Engineer: A phenylalanine sits almost at the start of the target chain, on a loop. What protein is this, and what faces it?

Analyst: The target is a bacterial tRNA-specific adenosine deaminase, and the binder is a nanobody. Every structure and outcome here comes from computation, with nothing measured in a lab.

Engineer: The target reads: MAFPLPSPMRRALDLAREAGEAGEVPVGAVITRGDVVVAEARNAMRGSCDPTAHAEMVAIRAAGTALGTSRLDDCTIWVSLEPCAMCAAALSVARLQALRFAAEDPKGGGVVHGPRIFAQPTCHHRPEVIGGLGEEESSALLRSFFESRR

The starting nanobody reads: QVQLQESGGGLVQAGDSLRLSCAASGRTSSINTMGWFRQAPGKEREFVAASAGHTLYADSVKGRFTISRNNAKNTVYLQMNSLKPEDTAVYYCVASLIGYPVITTGPRGYDYWGQGTQVTVSS

Predicted complex (target, then binder):
Amino acid sequence: MAFPLPSPMRRALDLAREAGEAGEVPVGAVITRGDVVVAEARNAMRGSCDPTAHAEMVAIRAAGTALGTSRLDDCTIWVSLEPCAMCAAALSVARLQALRFAAEDPKGGGVVHGPRIFAQPTCHHRPEVIGGLGEEESSALLRSFFESRR
Amino acid sequence: QVQLQESGGGLVQAGDSLRLSCAASGRTSSINTMGWFRQAPGKEREFVAASAGHTLYADSVKGRFTISRNNAKNTVYLQMNSLKPEDTAVYYCVASLIGYPVITTGPRGYDYWGQGTQVTVSS
């Protein structure tokens, strides 16, 4: 393995697996401030009957509540899959200091693929981005989930 | 639109140091991320290091390799210390045009690749 997996990403991948086992798209997210976990979430679209309840969205809301603030300036979000355009924009609005993601999503991602939200002129805040940490495991979870539900 | 040219490779003995350089030319104002991949014989290309303001190193080189940039010269460097035979590979300079600072560990995140420079470490 070319990179040791940071513990928040390990946790995000475990949450992704749990989501898949519960019938949700297998995506997990963890928000940290420094070394402290402030929120954990997983995809909840089906369980909440909310098509926007992606793991990132749930995590951002939970972190805001936990910290008593509408801005997550000093936080990092760790997510098992490249954020889509909606979630990438939400990360910017929440002012996340950093984004770490495991698997790239060529079909639905909005960070390094598709609309590349953080490169847009109307994006006023951009997190520091690193992708690919845990990519093989996350990709396998997603592939297994979607293949089993054909 | 962007050309990358590596230099500094060669044959050295285990424990030696080398410094690789990569000069970018063309429309370089769009480059946010520069870095290095390597490919050993019979293996897939693997991430070595990248810089986009922040840095990331592969675990196998952390503590031994240092990436740095001279933005005025559009040049990225890889200082390789304490070289081992397993560091033997063709080293490729890479650059991304994503439009903001991002590092990915997979090769698909990089739009431009140099021709590569051979590094051989004999025991």

How do they meet?

Analyst: Numbering runs sequentially along each chain, without an antibody scheme. The phenylalanine, target F3, meets binder framework residue F47, CDR2 and CDR3. CDR3 also pairs with a target strand through backbone hydrogen bonds at V129 and G131, and reaches a hydrophobic patch around target V111, V112, F118 and A119.

Engineer: The first round combines L56Q and Y57S in CDR2 with T105Y in CDR3. Y57 grazes target F3, while L56 and T105 rest against it. T105 also hydrogen-bonds to the backbone of target G131 and G132. What happens?

Analyst: Predicted affinity is much lower, and no reliable complex emerges. Tyrosine may be too bulky beside those glycines, while glutamine removes a nonpolar partner for F3.

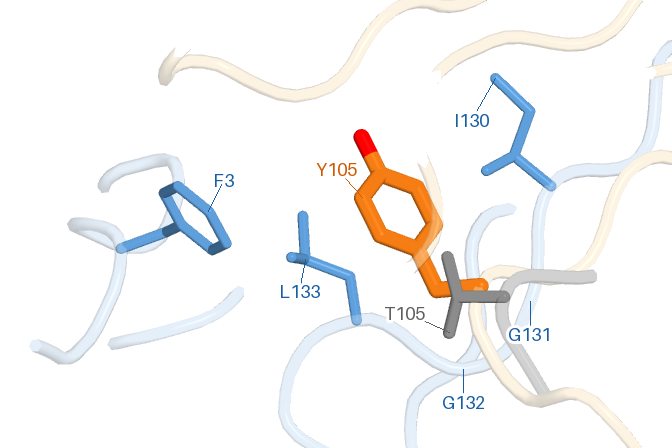
T105Y near target F3, G131 and G132, with the old side chain gray, the new orange and target residues blue. Here and below, any dashes link polar atoms that lie close in one sampled model; the description keeps to bonds found in a majority of the models.

Engineer: What about Y100Q, V102F and I103V in CDR3? Y100 contacts target V111, F118 and A119, V102 contacts target V112 and V129, and I103 pairs with the strand.

Analyst: They leave predicted affinity far lower, with the binding geometry uncertain. Glutamine probably covers the hydrophobic patch poorly, and phenylalanine may crowd valine's space.

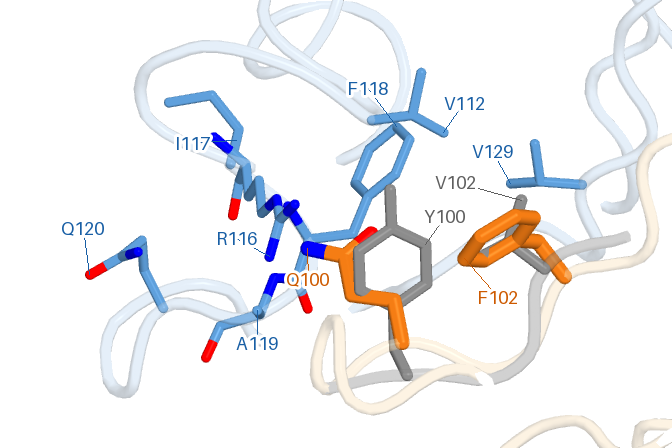
Y100Q and V102F laid onto the parent's pose, near target V112, F118, A119 and V129.

Engineer: Next come G99M, T104H and T105M in CDR3. G99 brushes target A119, T104 skims target F101, E104, V112 and G131, and T105 holds the glycines.

Analyst: Predicted affinity is again much lower, without a dependable model. All three residues grow, which could push the loop off the strand.

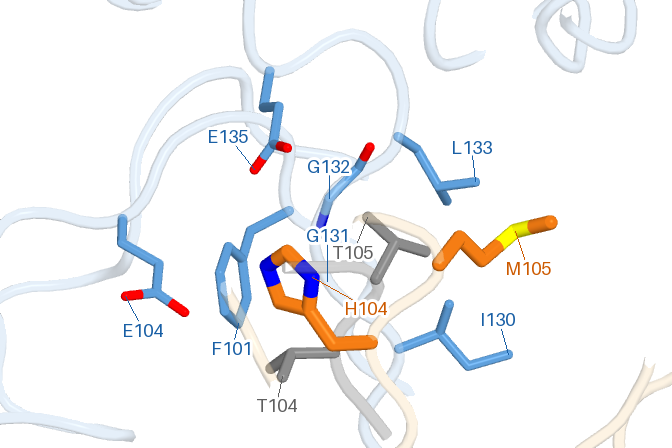
T105M and T104H near target F101, E104, G131 and G132.

Engineer: And H54N, Y100P and T105Y? CDR2's H54 lies against target E128 and I130, Y100 covers the patch, and T105 sits by the glycines.

Analyst: The binder has no clear placement, and its predicted affinity is far lower. Proline removes the aromatic ring and restricts the backbone, though either other mutation could contribute.

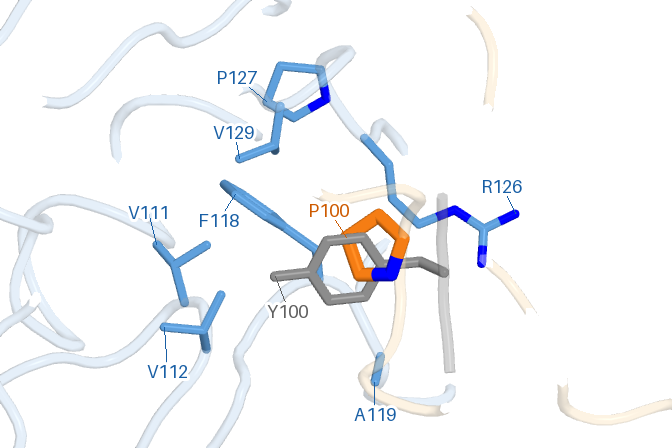
Y100P near target V111, F118 and A119.

Engineer: Take Y57F, A58E and Y100F. CDR2's Y57 grazes target F3 and A58 leans on it. Y100 covers the patch and hydrogen-bonds to target V111's backbone.

Analyst: Predicted affinity is higher, and this becomes the parent sequence. F100 gives up that bond but keeps the patch and adds target V129. E58 still meets F3, F57 has no stable contact, and binder D59 loses its backbone bond to target A2. A ring without a hydroxyl may settle better among nonpolar residues, but the credit belongs to the set.

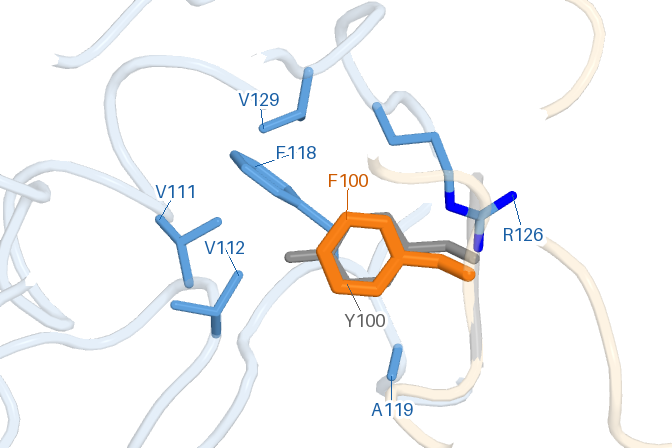
Y100F among target V111, F118, A119 and V129.

Engineer: Now F100Y, V102A and G109D, all in CDR3. F100 fills the patch, V102 contacts target V112 and V129, and G109 just reaches target E104.

Analyst: This set has much lower predicted affinity and no trustworthy pose. Alanine probably leaves a gap, and aspartate may repel E104.

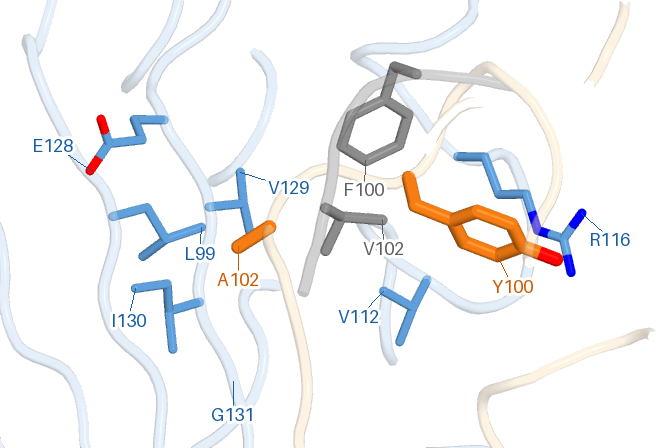
F100Y and V102A laid onto the parent's pose, near target V112, R116 and V129.

Engineer: How do F100R, V102Y and R108N fare? F100 and V102 make those same contacts, and CDR3's R108 forms salt bridges with target E104 and E135.

Analyst: Predicted affinity falls far lower, and the arrangement is unresolved. Putting a charge in the hydrophobic patch while removing one beside the glutamates plausibly hurts twice.

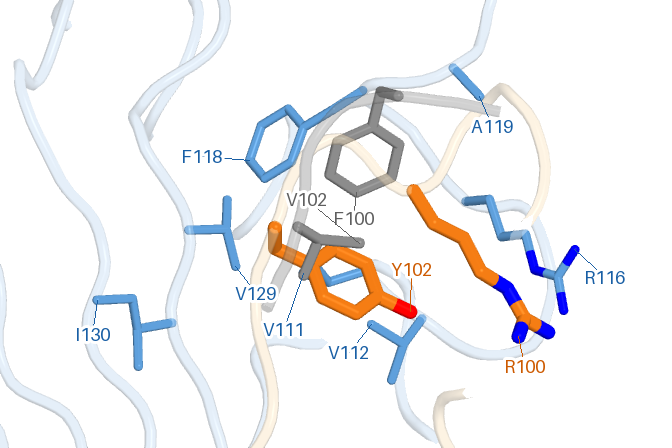
F100R and V102Y laid onto the parent's pose, near target V111, V112, F118 and V129.

Engineer: Then L56Y, D59K and F100A? L56 now contacts target I130, CDR2's D59 grazes target F3 and P4, and F100 occupies the patch.

Analyst: No convincing complex forms, and predicted affinity is much lower. Alanine's methyl group is probably too small to replace the ring.

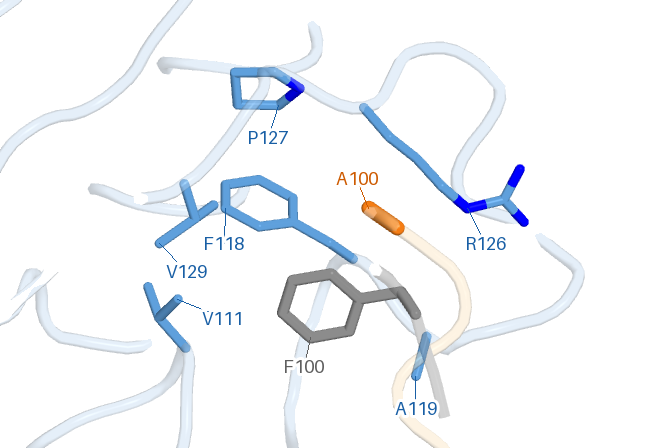
F100A near target V111, F118, A119 and V129.

Engineer: Consider H54K, E58M and F100Y. H54 contacts target E128 and I130 and hydrogen-bonds to target V129's backbone. E58 meets target F3, and F100 the patch.

Analyst: Predicted affinity is lower. K54 makes a salt bridge with E128, but loses H54's other contacts and approaches the positive target R100. M58 keeps F3. Y100 regains the V111 bond and meets target R126 but loses V129. Binder L56 leaves I130, and binder R108 leaves target E135. The new salt bridge apparently cannot cover these losses.

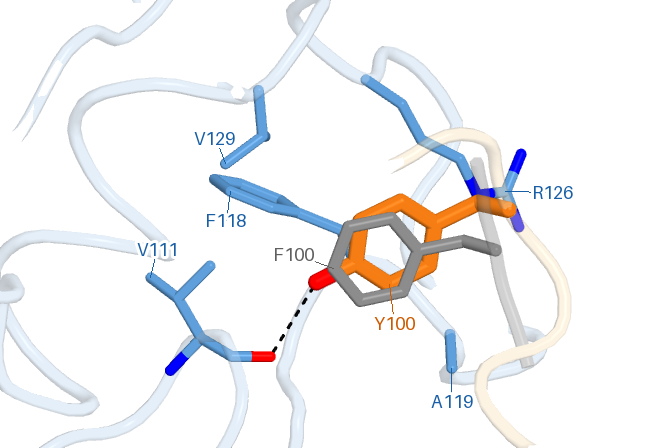
F100Y near target V111, F118, A119 and R126.

Engineer: What follows from G99S, F100L and G109I? The glycines lightly touch target A119 and E104 respectively, and F100 spans target V111, F118, A119 and V129.

Analyst: The result is far lower predicted affinity. L100 keeps only F118 and A119, and S99 adds nothing. I109 reaches target V112 and binder R108 settles against E104, but leucine seems too small to span the patch.

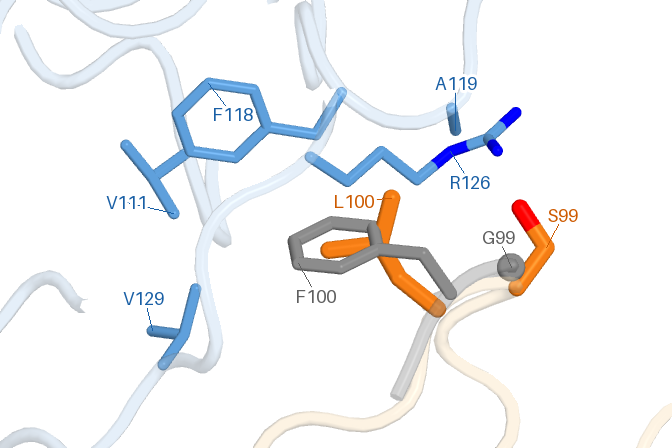
F100L and G99S near target V111, F118, A119 and V129.

Engineer: Another CDR3 round has P101R, T105I and G109D. P101 skims target R126 and V129, T105 bonds to both target glycines, and G109 borders target E104.

Analyst: Predicted affinity is much lower. R101 gains hydrogen bonds to R126 and V129 and a salt bridge to target E128. However, I105 contacts target F3 and G132 without the G132 bond, and D109 faces E104's like charge. Binder H54, I98 and F100 also each lose a contact, suggesting a disturbed fit.

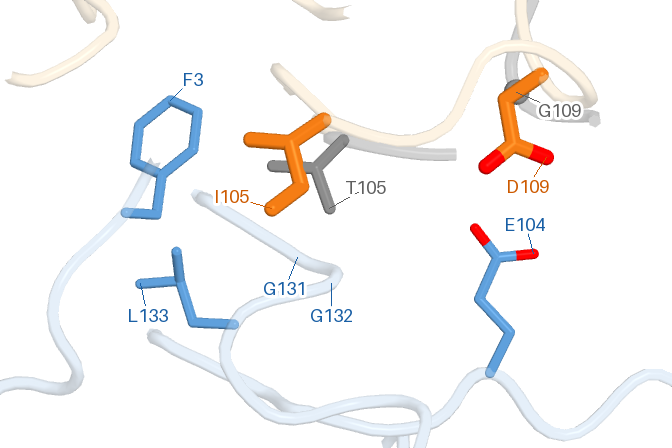
T105I and G109D near target F3, E104, G131 and G132.

Engineer: What of H54R, I103L and T104Q? H54 holds target E128, V129 and I130, I103 pairs with the strand, and T104 rests on target G131.

Analyst: Here too, predicted affinity is far lower. L103 preserves the pairing and adds I130, and binder F100 and T105 gain contacts. But Q104 only skims the surface, and binder E58 leaves target F3. R54, like lysine, bridges to E128 near target R100, so repulsion may offset the attraction.

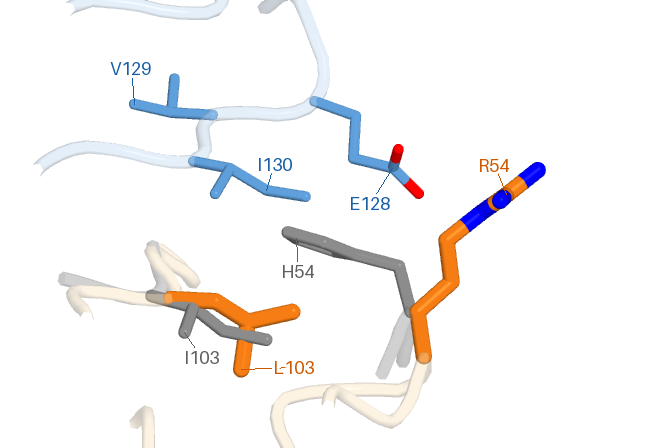
H54R and I103L beside target E128, V129 and I130.

Engineer: Next are D59E, L97N and G109A. Each old residue makes only light contact: D59 with target F3 and P4, CDR3's L97 with target R116, and G109 with target E104.

Analyst: Predicted affinity comes out higher, making this the parent sequence. E59 restores the backbone bond to target A2 and lies against P4. N97 and A109 stay marginal, while binder R108 gains target P106. A firmer hold on the target's N-terminus may help, though no mutation is isolated.

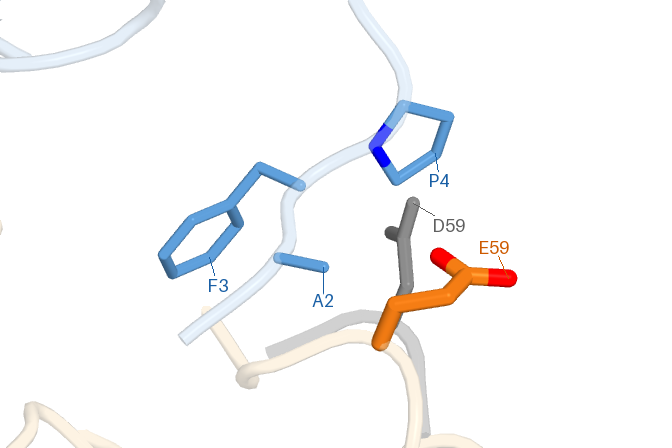
D59E beside target A2, F3 and P4.

Engineer: And N97V, I98N and T105V? N97 grazes target R116, CDR3's I98 presses against target V112 and R116, and T105 contacts target F3 and both glycines.

Analyst: These give lower predicted affinity. V97 stays marginal, N98 loosens its hold, and binder R108 leaves target P106. V105 keeps the G131 bond and meets target L133, but loses F3 and the G132 bond. Valine is shaped like threonine, so the missing hydroxyl may matter.

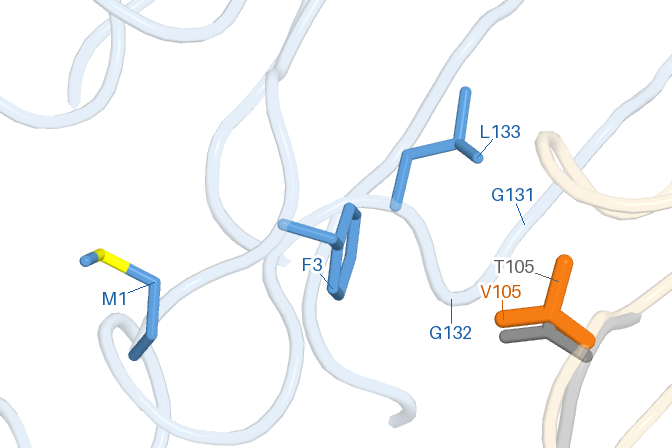
T105V near target F3, G131, G132 and L133.

Engineer: How about I98L, I103V and R108L? I98 contacts target V112 and R116, and I103 pairs with the strand. R108 lies against target P106 and H113 and bridges to target E135.

Analyst: Predicted affinity ends up much lower. L98 and V103 keep their contacts, but L108 has no stable partner, and binder L56 leaves target F3. Losing arginine's reach and charge is the likeliest cause.

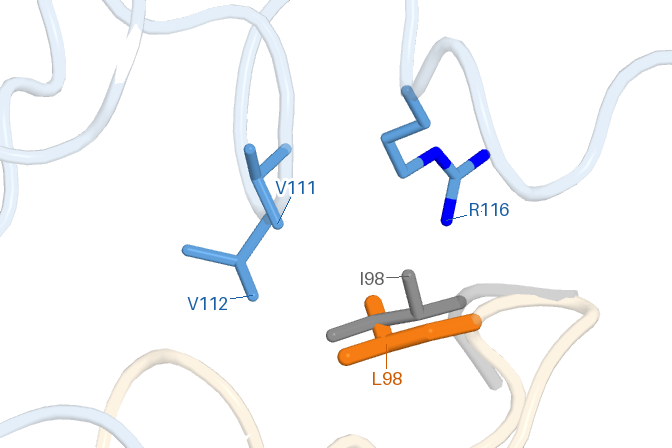
I98L near target V111, V112 and R116.

Engineer: Then L56Q, I98Q and G99W? L56 covers target F3 and I130, I98 covers target V112 and R116, and G99 brushes target A119.

Analyst: With no reliable docking, predicted affinity is far lower. Two hydrophobic side chains turn polar, and tryptophan may not fit in glycine's place.

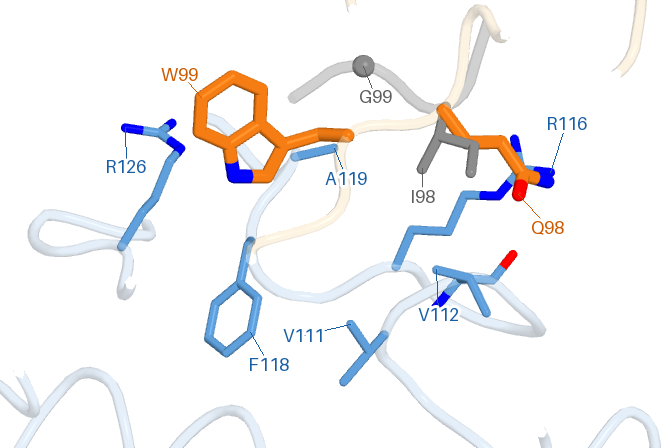
G99W and I98Q laid onto the parent's pose, near target V112, R116 and A119.

Engineer: What do H54N, E59M and T105S do? H54 holds the strand, E59 holds target A2 and P4, and T105 contacts target F3 and both glycines.

Analyst: They make predicted affinity much lower. N54 loses steady contact, M59 trades A2 and P4 for F3, and S105 keeps both hydrogen bonds but leaves F3. Binder T55 and F57 reach the strand, while binder F47 and L56 lose their contacts. The cluster around F3 appears to come apart.

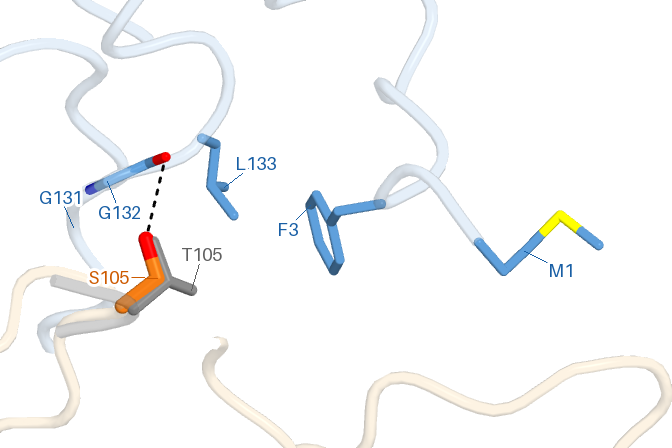
T105S near target F3, G131 and G132.

Engineer: Which design leads overall?

Analyst: The parent sequence carrying Y57F, A58E, D59E, L97N, Y100F and G109A. Its modelled interface is confident, and its predicted affinity is far higher than the start's.

It reads: QVQLQESGGGLVQAGDSLRLSCAASGRTSSINTMGWFRQAPGKEREFVAASAGHTLFEESVKGRFTISRNNAKNTVYLQMNSLKPEDTAVYYCVASNIGFPVITTGPRAYDYWGQGTQVTVSS

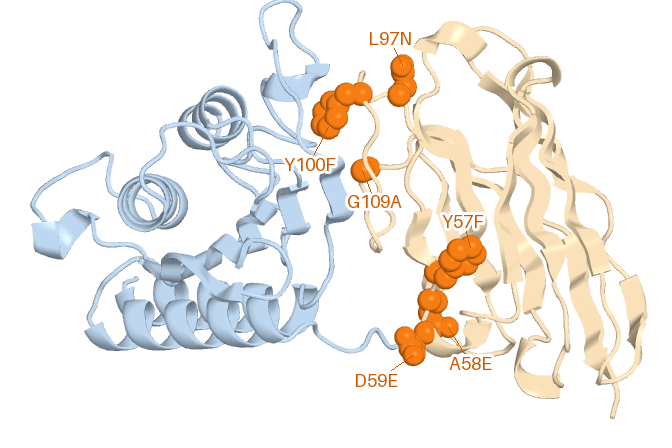
The final complex, target pale blue and binder pale orange, with changed side chains as orange spheres.

Engineer: What does this target want from a binder?

Analyst: Mutations came in groups, so individual preferences are inferences. The predictions favor phenylalanine at binder position 100, flanked by hydrophobic I98 and V102, over the target's V111, V112, F118 and A119 patch. They favor backbone pairing to the strand through binder I103 and T105, where threonine offers both a hydroxyl and a methyl group. Binder F47, L56 and E58 surround target F3, and E59 holds the N-terminus. Histidine suits binder position 54, and arginine at 108 complements target E135.

They disfavor small or charged residues at binder 100, bulk at 99, 102, 104 and 105, polar replacements at 56 and 98, lysine or arginine at 54 near target R100, and aspartate at 109 beside target E104.